The target is the DUF732 domain-containing protein from Mycobacterium talmoniae.

Target sequence: MRLANLLAPLVGLGVTLASPAHATGPTDTEFLHTLDQAQITYTSPDAAISYAQRVCQALDDDKPDKDILSLMISDNPTLLEWQAGAFLGASVAAYCPQHNR

Starting nanobody, numbered sequentially along the chain: QVQLQESGGGLVQAGGSLRLSCAASGRTRFIYRSGWYRQAPGKERELVATISFLGRTKYADSVRGRFTIARDNAKNTVYLQMNSLNPEDTAVYYCNAIAFRTGSADTTDYWGQGTQVTVSS

The two are predicted to dock like this:
């Protein structure tokens, strides 16, 4: 399974089926601002947020940080190591703050 | 947010070995690079070695082949193994960590207090 939707084609079931308008709030806005600050490109806000939620799930499952970061870079070969770290930090701050340690 | 504590310094004879340790505490998950710097009397602080969160290492030319940087993630500790020491390695050695600030792509440097290494001839 690829962790990164940053380079993947835009084929999101949630996007095509138009869920209720709860996809973006203030937390999501702050998350996306951090990605922009880190110059991380993404195909859509929903794709980036969905990927961040998968990062949080991997942390909940006790997957080692280095494995998560390595997979991000493998899935997105243009992603620099510091950008992967920034993505991890943004994901934790926004969606799984219990892992902010 | 991050505290760094060095240990392992001391007096050693030329040709000897020492291992420095740098224990990190606090918000350590978001350290993306750690390293060792040193400062001899009358000189500027200089890079000795760095290690990224994925394990990529860099070394100053003056220590390449003699020093090895490594990290133990379970202990949040970075080590500098120093072999074949000579008097020119005499300095205060400082641990450094670079970490992301919460909710930001900006970073902050953290420094230890330093540990003295003295190599006698």

Every structure and binding outcome described here is a computational prediction, not a measurement.

## Round 1: F100W

What happens if the binder's CDR3 takes a larger aromatic ring, with F100W?

Result: The modelled interface deteriorates sharply, and F100 stays. The phenylalanine lies against W82, G85 and A86 on a target helix, whereas the tryptophan variant cannot be placed with confidence. The small glycine and alanine probably leave a shallow hollow that suits a single ring better than a double one.

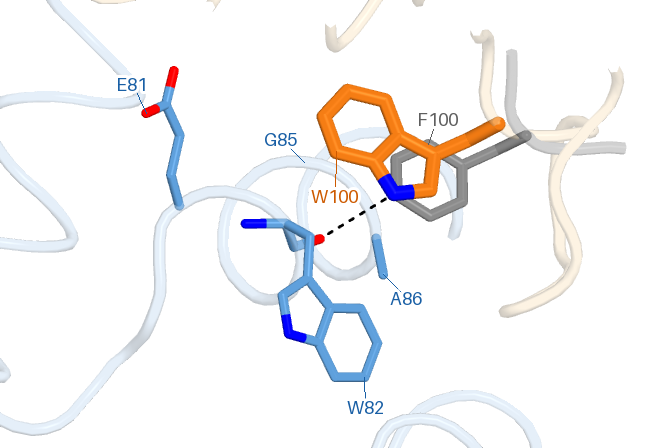
F100W beside target E81, W82, G85 and A86, with the old side chain gray, the new one orange and the target's residues blue. Throughout, dashed lines are the polar contacts of just the one model drawn; the description keeps to bonds found in a majority of the models.

## Round 2: T102A

Does it matter if T102A trims a threonine in CDR3?

Result: The design is less likely to bind, by the model, so the change is dropped. Threonine and alanine both only graze the target's N100, and the contacts do not explain the loss.

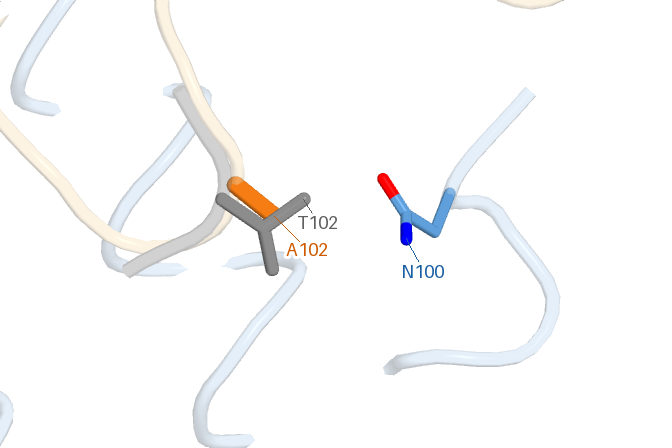
T102A near target N100.

## Round 3: F100G

What if F100G removes that CDR3 side chain altogether?

Result: By the model, binding becomes far less likely, and F100 is kept. Without the ring that covers target W82, G85 and A86, no reliable binding arrangement emerges. Since tryptophan also fares badly, the position seems to need a hydrophobic group of about phenylalanine's size.

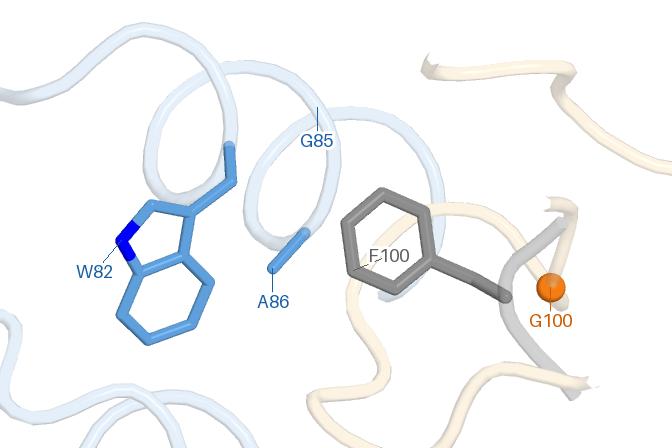
F100G, overlaid on the earlier design's pose, with target W82, G85 and A86.

## Round 4: F30Y, S104D and D106E

How does the binder fare with F30Y in CDR1, plus S104D and D106E in CDR3?

Result: The modelled interface deteriorates badly, and all three changes are discarded. Beforehand, the binder's F30 nestles against target L88, G89, V92 and N100, its S104 brushes target T34 and Q37, and its D106 hydrogen-bonds to that same Q37. The variant has no dependable pose. Pushing a hydroxyl into the largely nonpolar patch around F30 may be costly, but either CDR3 change could also be responsible.

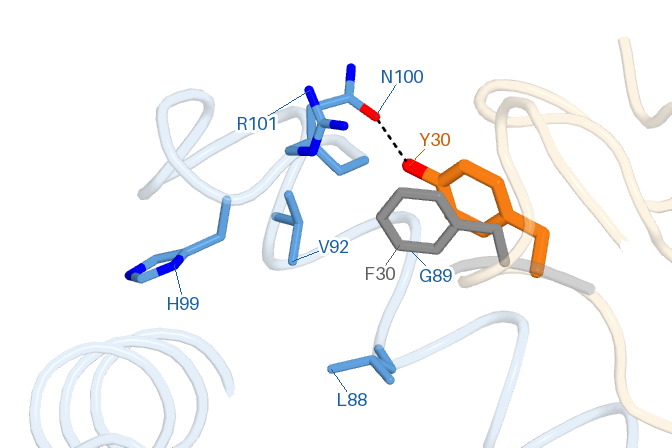
F30Y among target L88, G89, V92 and N100.

## Round 5: S52T

What does one extra methyl group do in CDR2, with S52T?

Result: The modelled interface improves, making this the best design so far. Serine hydrogen-bonds to the target's E81, and threonine keeps that bond while also resting against the glutamate. The gain probably comes from adding close contact without giving up the hydroxyl.

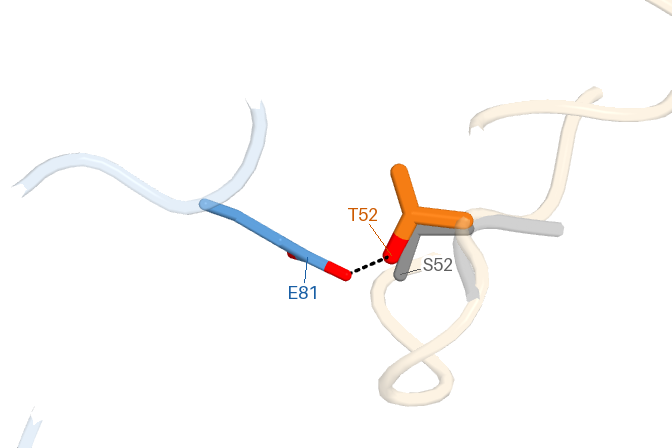
S52T next to target E81.

## Round 6: A105Y

Suppose A105Y puts an aromatic side chain into CDR3: what follows?

Result: Binding is less likely, by the model, and A105 stays. Both residues lie against target Q37 and A38, but alanine's backbone hydrogen bond to Q37 disappears, as does the bond from binder D106 to Q37. A salt bridge gained between binder R56 and target E81 does not compensate. The ring may shift the loop away from its hydrogen-bonding position.

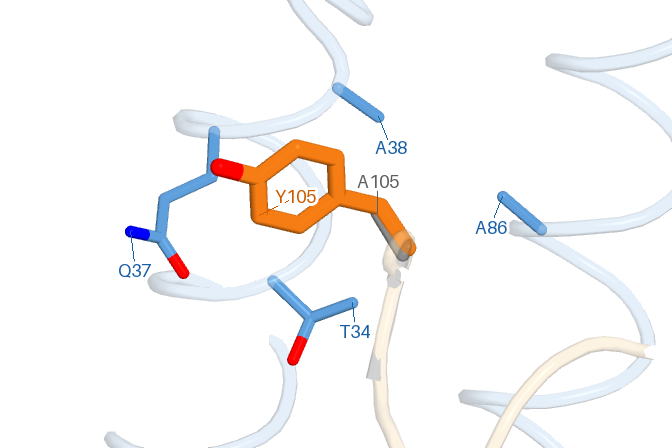
A105Y with target T34, Q37, A38 and A86.

## Round 7: Y32F

What comes of removing a hydroxyl from CDR1, with Y32F?

Result: The modelled interface deteriorates, so the change is set aside. Either ring leans on the target's W82, which leaves the difference unexplained by the contacts.

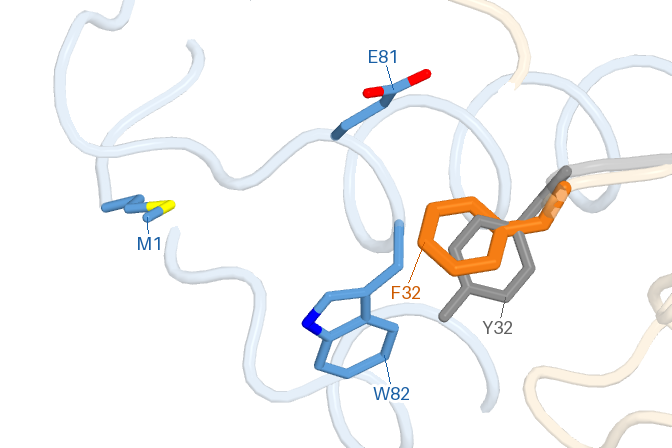
Y32F near target E81 and W82.

## Round 8: L54F

How does CDR2 respond when L54F trades a branched side chain for a ring?

Result: The variant is far less likely to bind, by the model, and L54 remains. Leucine touches target K66 and E81, and its backbone hydrogen-bonds to E81. Phenylalanine also reaches target L69, S70 and I73, but the backbone bond is lost, along with binder T52's packing against E81. The wider contact seems to come at the price of a disturbed fit around that glutamate.

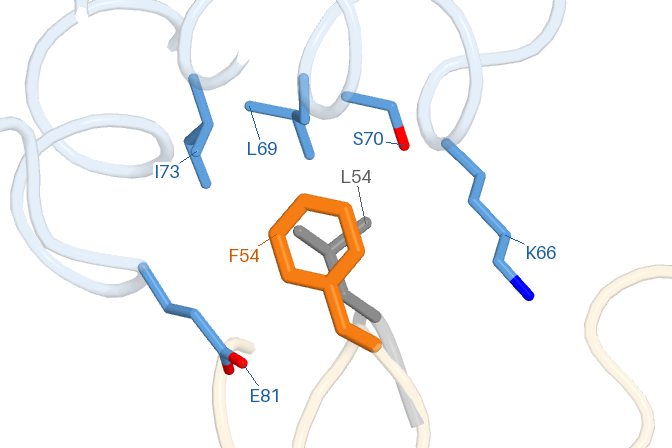
L54F with target K66, L69, S70, I73 and E81.

## Round 9: F53K

And if F53K replaces the neighboring CDR2 ring with a flexible, positive side chain?

Result: By the model, this design is more likely to bind, and K53 joins T52 in the best design so far. Phenylalanine contacts target L69, E81 and G85. Lysine keeps the L69 contact and makes a backbone hydrogen bond to E81, while binder L54 now reaches L69 too. The slimmer chain may let the loop settle more closely. The new bond comes from the backbone, so it is not evidence that the charge helps.

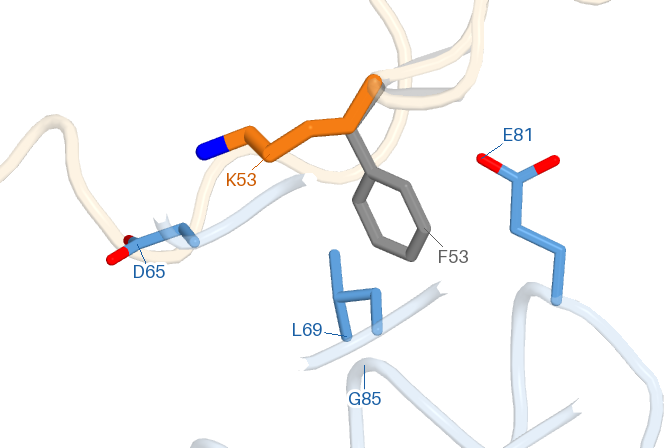
F53K with target D65, L69, E81 and G85.

## Round 10: T102Y

What happens when T102Y enlarges the CDR3 threonine?

Result: The modelled interface holds about level, and T102 is retained. Threonine only skims target A93 and N100, whereas tyrosine sits against both. The added contact brings no clear predicted benefit.

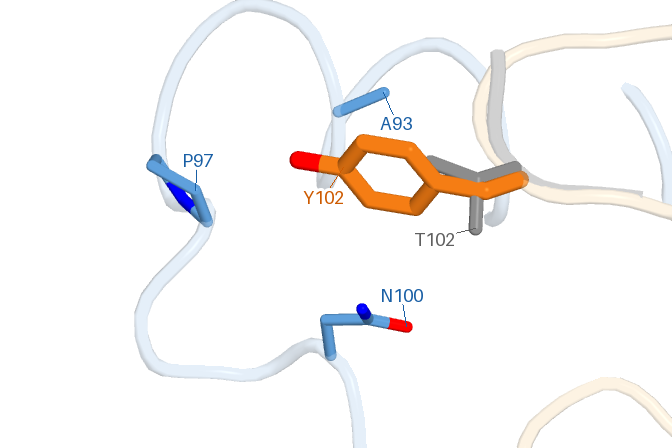
T102Y beside target A93, P97 and N100.

## Round 11: D106G

What is the effect of removing an acidic side chain from CDR3, with D106G?

Result: The design is about as likely to bind, by the model, and the change is not adopted. Although D106 bonds to target Q37 in the starting design, it has no lasting target contact by now, and neither does glycine. There is probably little to lose.

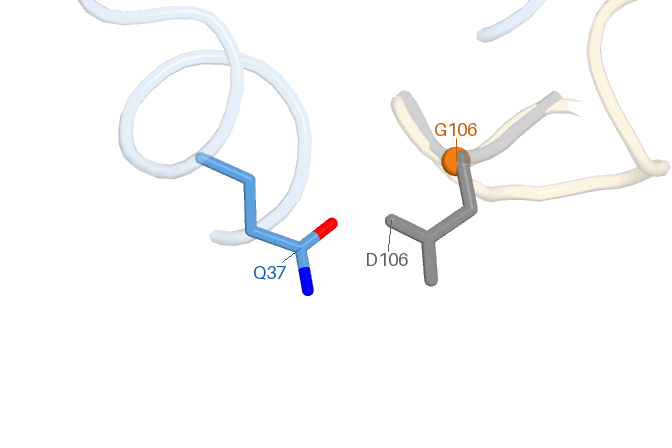
D106G near target Q37.

## Round 12: R56G

And what about removing a basic side chain from CDR2, with R56G?

Result: The modelled interface fares much the same, so R56 stays. In the best design so far, the arginine makes only glancing contact with target E81. Glycine has no steady partner, while binder K53 gains a salt bridge to target D65. The arginine appears dispensable in this setting.

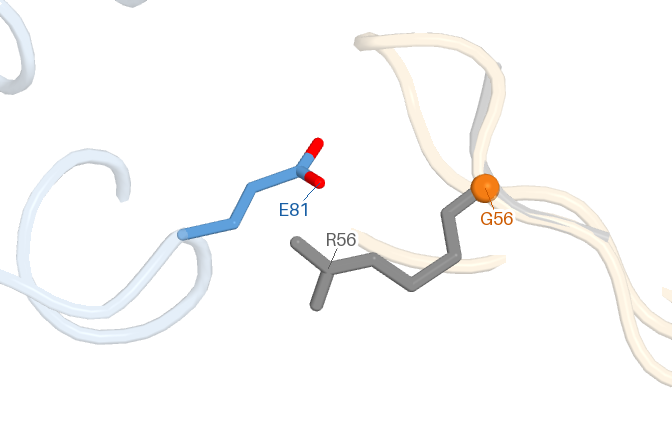
R56G near target E81.

## Round 13: Y32K, A105I and T108D

What do Y32K in CDR1 and A105I and T108D in CDR3 do together?

Result: The modelled interface improves, and all three enter the best design so far. Lysine lies on target W82 as tyrosine did, isoleucine takes over alanine's contacts with target Q37 and A38, and binder position 108 has no stable target contact either way. Elsewhere, binder T102 gains a hydrogen bond to target N100, and binder F100 loses its packing on W82. Isoleucine may cover the helix surface more fully without tyrosine's bulk, but no single change can be credited.

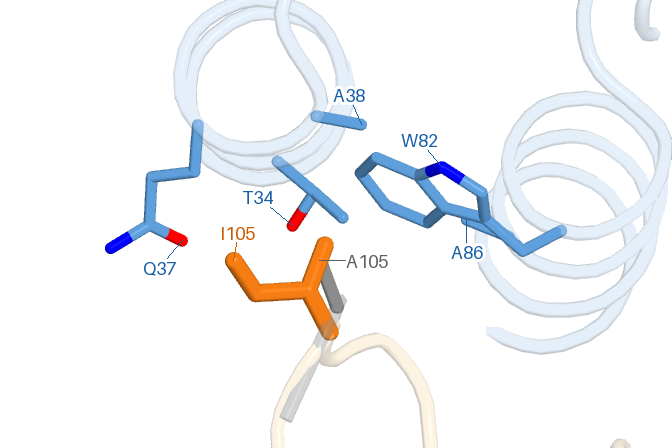
A105I with target T34, Q37, A38, W82 and A86.

## Round 14: K32M, K53A and S104L

How do three nonpolar replacements fare: K32M in CDR1, K53A in CDR2 and S104L in CDR3?

Result: Binding becomes much less likely, by the model, and none is kept. Binder position 32 still rests on target W82, and position 104 still just grazes target T34. Alanine at 53, however, loses lysine's packing on target L69 and its backbone bond to E81, and only brushes K66 and L69. That makes K53A the likeliest cause, though it is not tested alone.

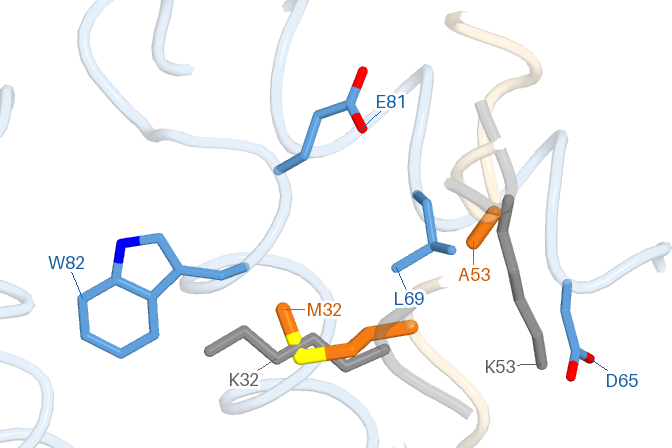
K53A and K32M with target D65, L69, E81 and W82.

## Round 15: F30I, T52N and K53E

What if F30I in CDR1 comes with T52N and K53E in CDR2?

Result: The modelled interface deteriorates severely, and the set is dropped. The binder cannot be positioned reliably once it alters both F30, which sits on the target patch around L88 and V92, and T52 and K53, which bond to target E81. A glutamate near the target's acidic D65 and E81 may be repelled, and isoleucine may fit the patch poorly, but these effects cannot be separated.

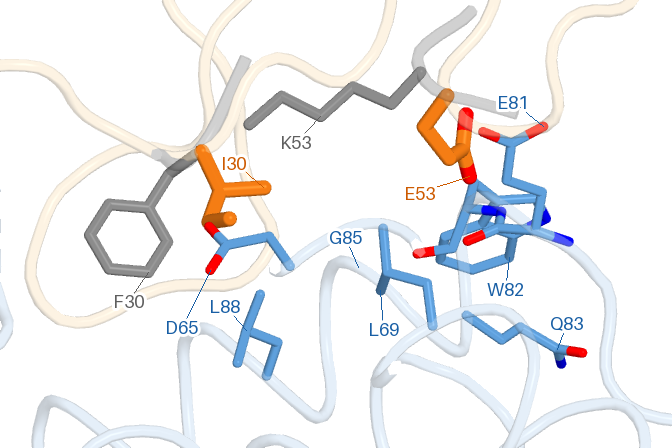
F30I and K53E, overlaid on the earlier design's pose, with target residues including D65, L69, E81 and L88.

## Round 16: R29K

Does it matter which positive residue CDR1 carries, as in R29K?

Result: The lysine variant is far less likely to bind, by the model, so R29 remains. Arginine lies against target D65 and forms a salt bridge with it, hydrogen-bonds to the backbone of target H99, and pairs backbone to backbone with target R101. With lysine, no convincing complex is predicted. Arginine's broad guanidinium group can engage several partners at once, which lysine's single amine probably cannot match here.

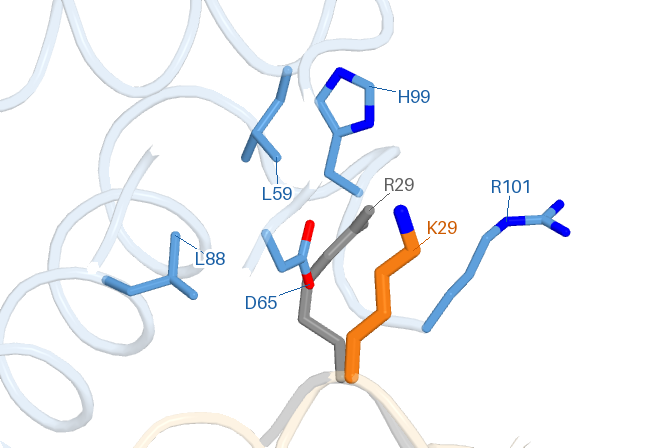
R29K, overlaid on the earlier design's pose, with target L59, D65, L88, H99 and R101.

## Round 17: K32Y, K53R and T102Q

What happens when K32Y restores the CDR1 tyrosine, alongside K53R in CDR2 and T102Q in CDR3?

Result: The modelled interface deteriorates, and the best design so far stands. Tyrosine keeps the contact with target W82. Arginine preserves lysine's contacts with target L69 and E81 and adds a salt bridge to D65. Glutamine, however, touches target N100 without threonine's hydrogen bond, and binder F30 and L54 lose their packing on target L88 and L69, respectively. These losses may outweigh the new bridge.

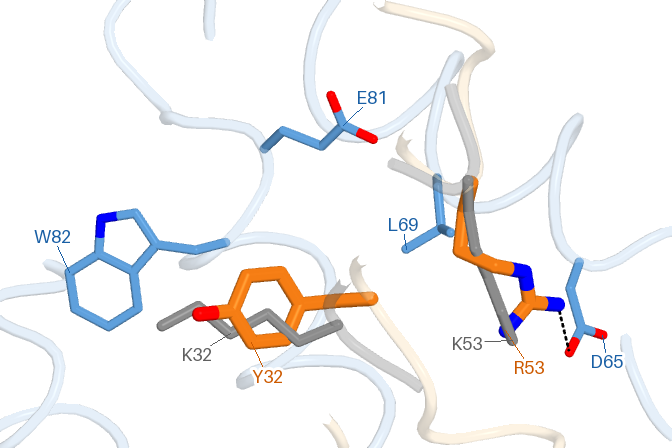
K53R and K32Y with target D65, L69, E81 and W82.

## Round 18: F30Y, T102I and G103I

How does the binder respond to F30Y in CDR1, combined with T102I and G103I in CDR3?

Result: By the model, it is much less likely to bind, and the changes are discarded. Beforehand, binder F30 covers the target patch around L88 and V92, T102 hydrogen-bonds to target N100, and the G103 backbone bonds to target T34. Afterward, the binder's placement is uncertain. Both sets containing F30Y fare badly, which casts suspicion on the hydroxyl, but replacing a flexible glycine with isoleucine could also distort the loop.

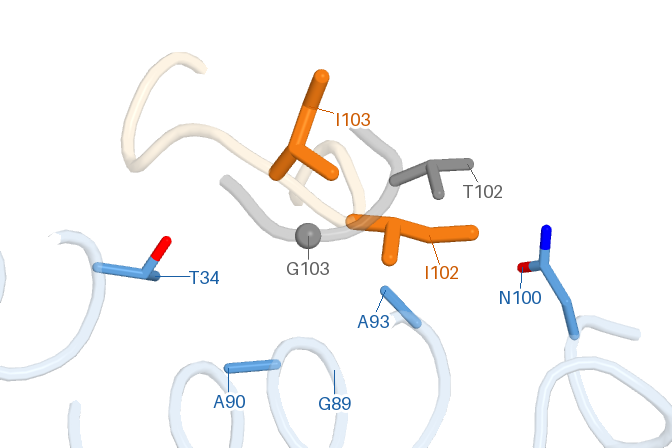
G103I and T102I, overlaid on the earlier design's pose, with target T34, G89, A90, A93 and N100.

## What this target wants from a binder

The best design overall carries Y32K, S52T, F53K, A105I and T108D. By the model, it is far more likely to bind than the starting nanobody, and its interface is predicted with confidence.

Final sequence: QVQLQESGGGLVQAGGSLRLSCAASGRTRFIKRSGWYRQAPGKERELVATITKLGRTKYADSVRGRFTIARDNAKNTVYLQMNSLNPEDTAVYYCNAIAFRTGSIDTDDYWGQGTQVTVSS

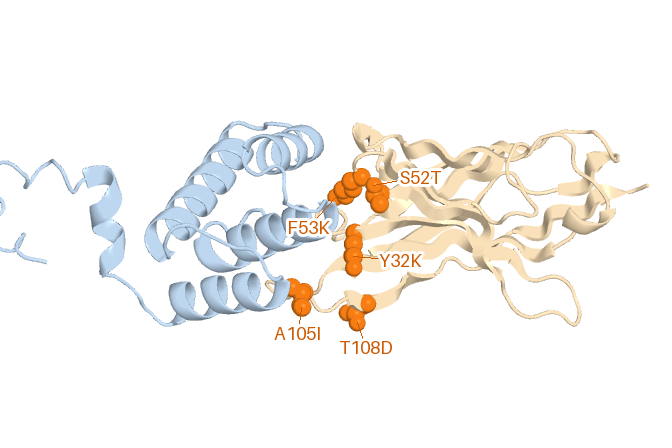
The whole final complex, with the target pale blue, the binder pale orange and the side chains that differ from the start as orange spheres.

In CDR1, the predictions favor arginine at 29, linking target D65 to the loop around H99, and phenylalanine at 30 on the target's L88, G89 and V92. Binder position 32 rests on target W82, with lysine there in the best combination.

In CDR2, they favor a close fit around target E81: threonine at 52 for its hydroxyl and packing, with lysine at 53 and leucine at 54 supplying backbone hydrogen bonds and contact with target L69.

In CDR3, they favor phenylalanine at 100 over target G85 and A86. The best design also has threonine at 102 bonding to target N100, glycine at 103 bonding to target T34, and isoleucine at 105 against target Q37 and A38, although the evidence for the last two comes from combined changes.

The predictions argue against lysine at binder position 29, phenylalanine at 32 or 54, tryptophan or glycine at 100, alanine at 102 and tyrosine at 105. Extra bulk appears to be a poor trade wherever it costs a backbone hydrogen bond.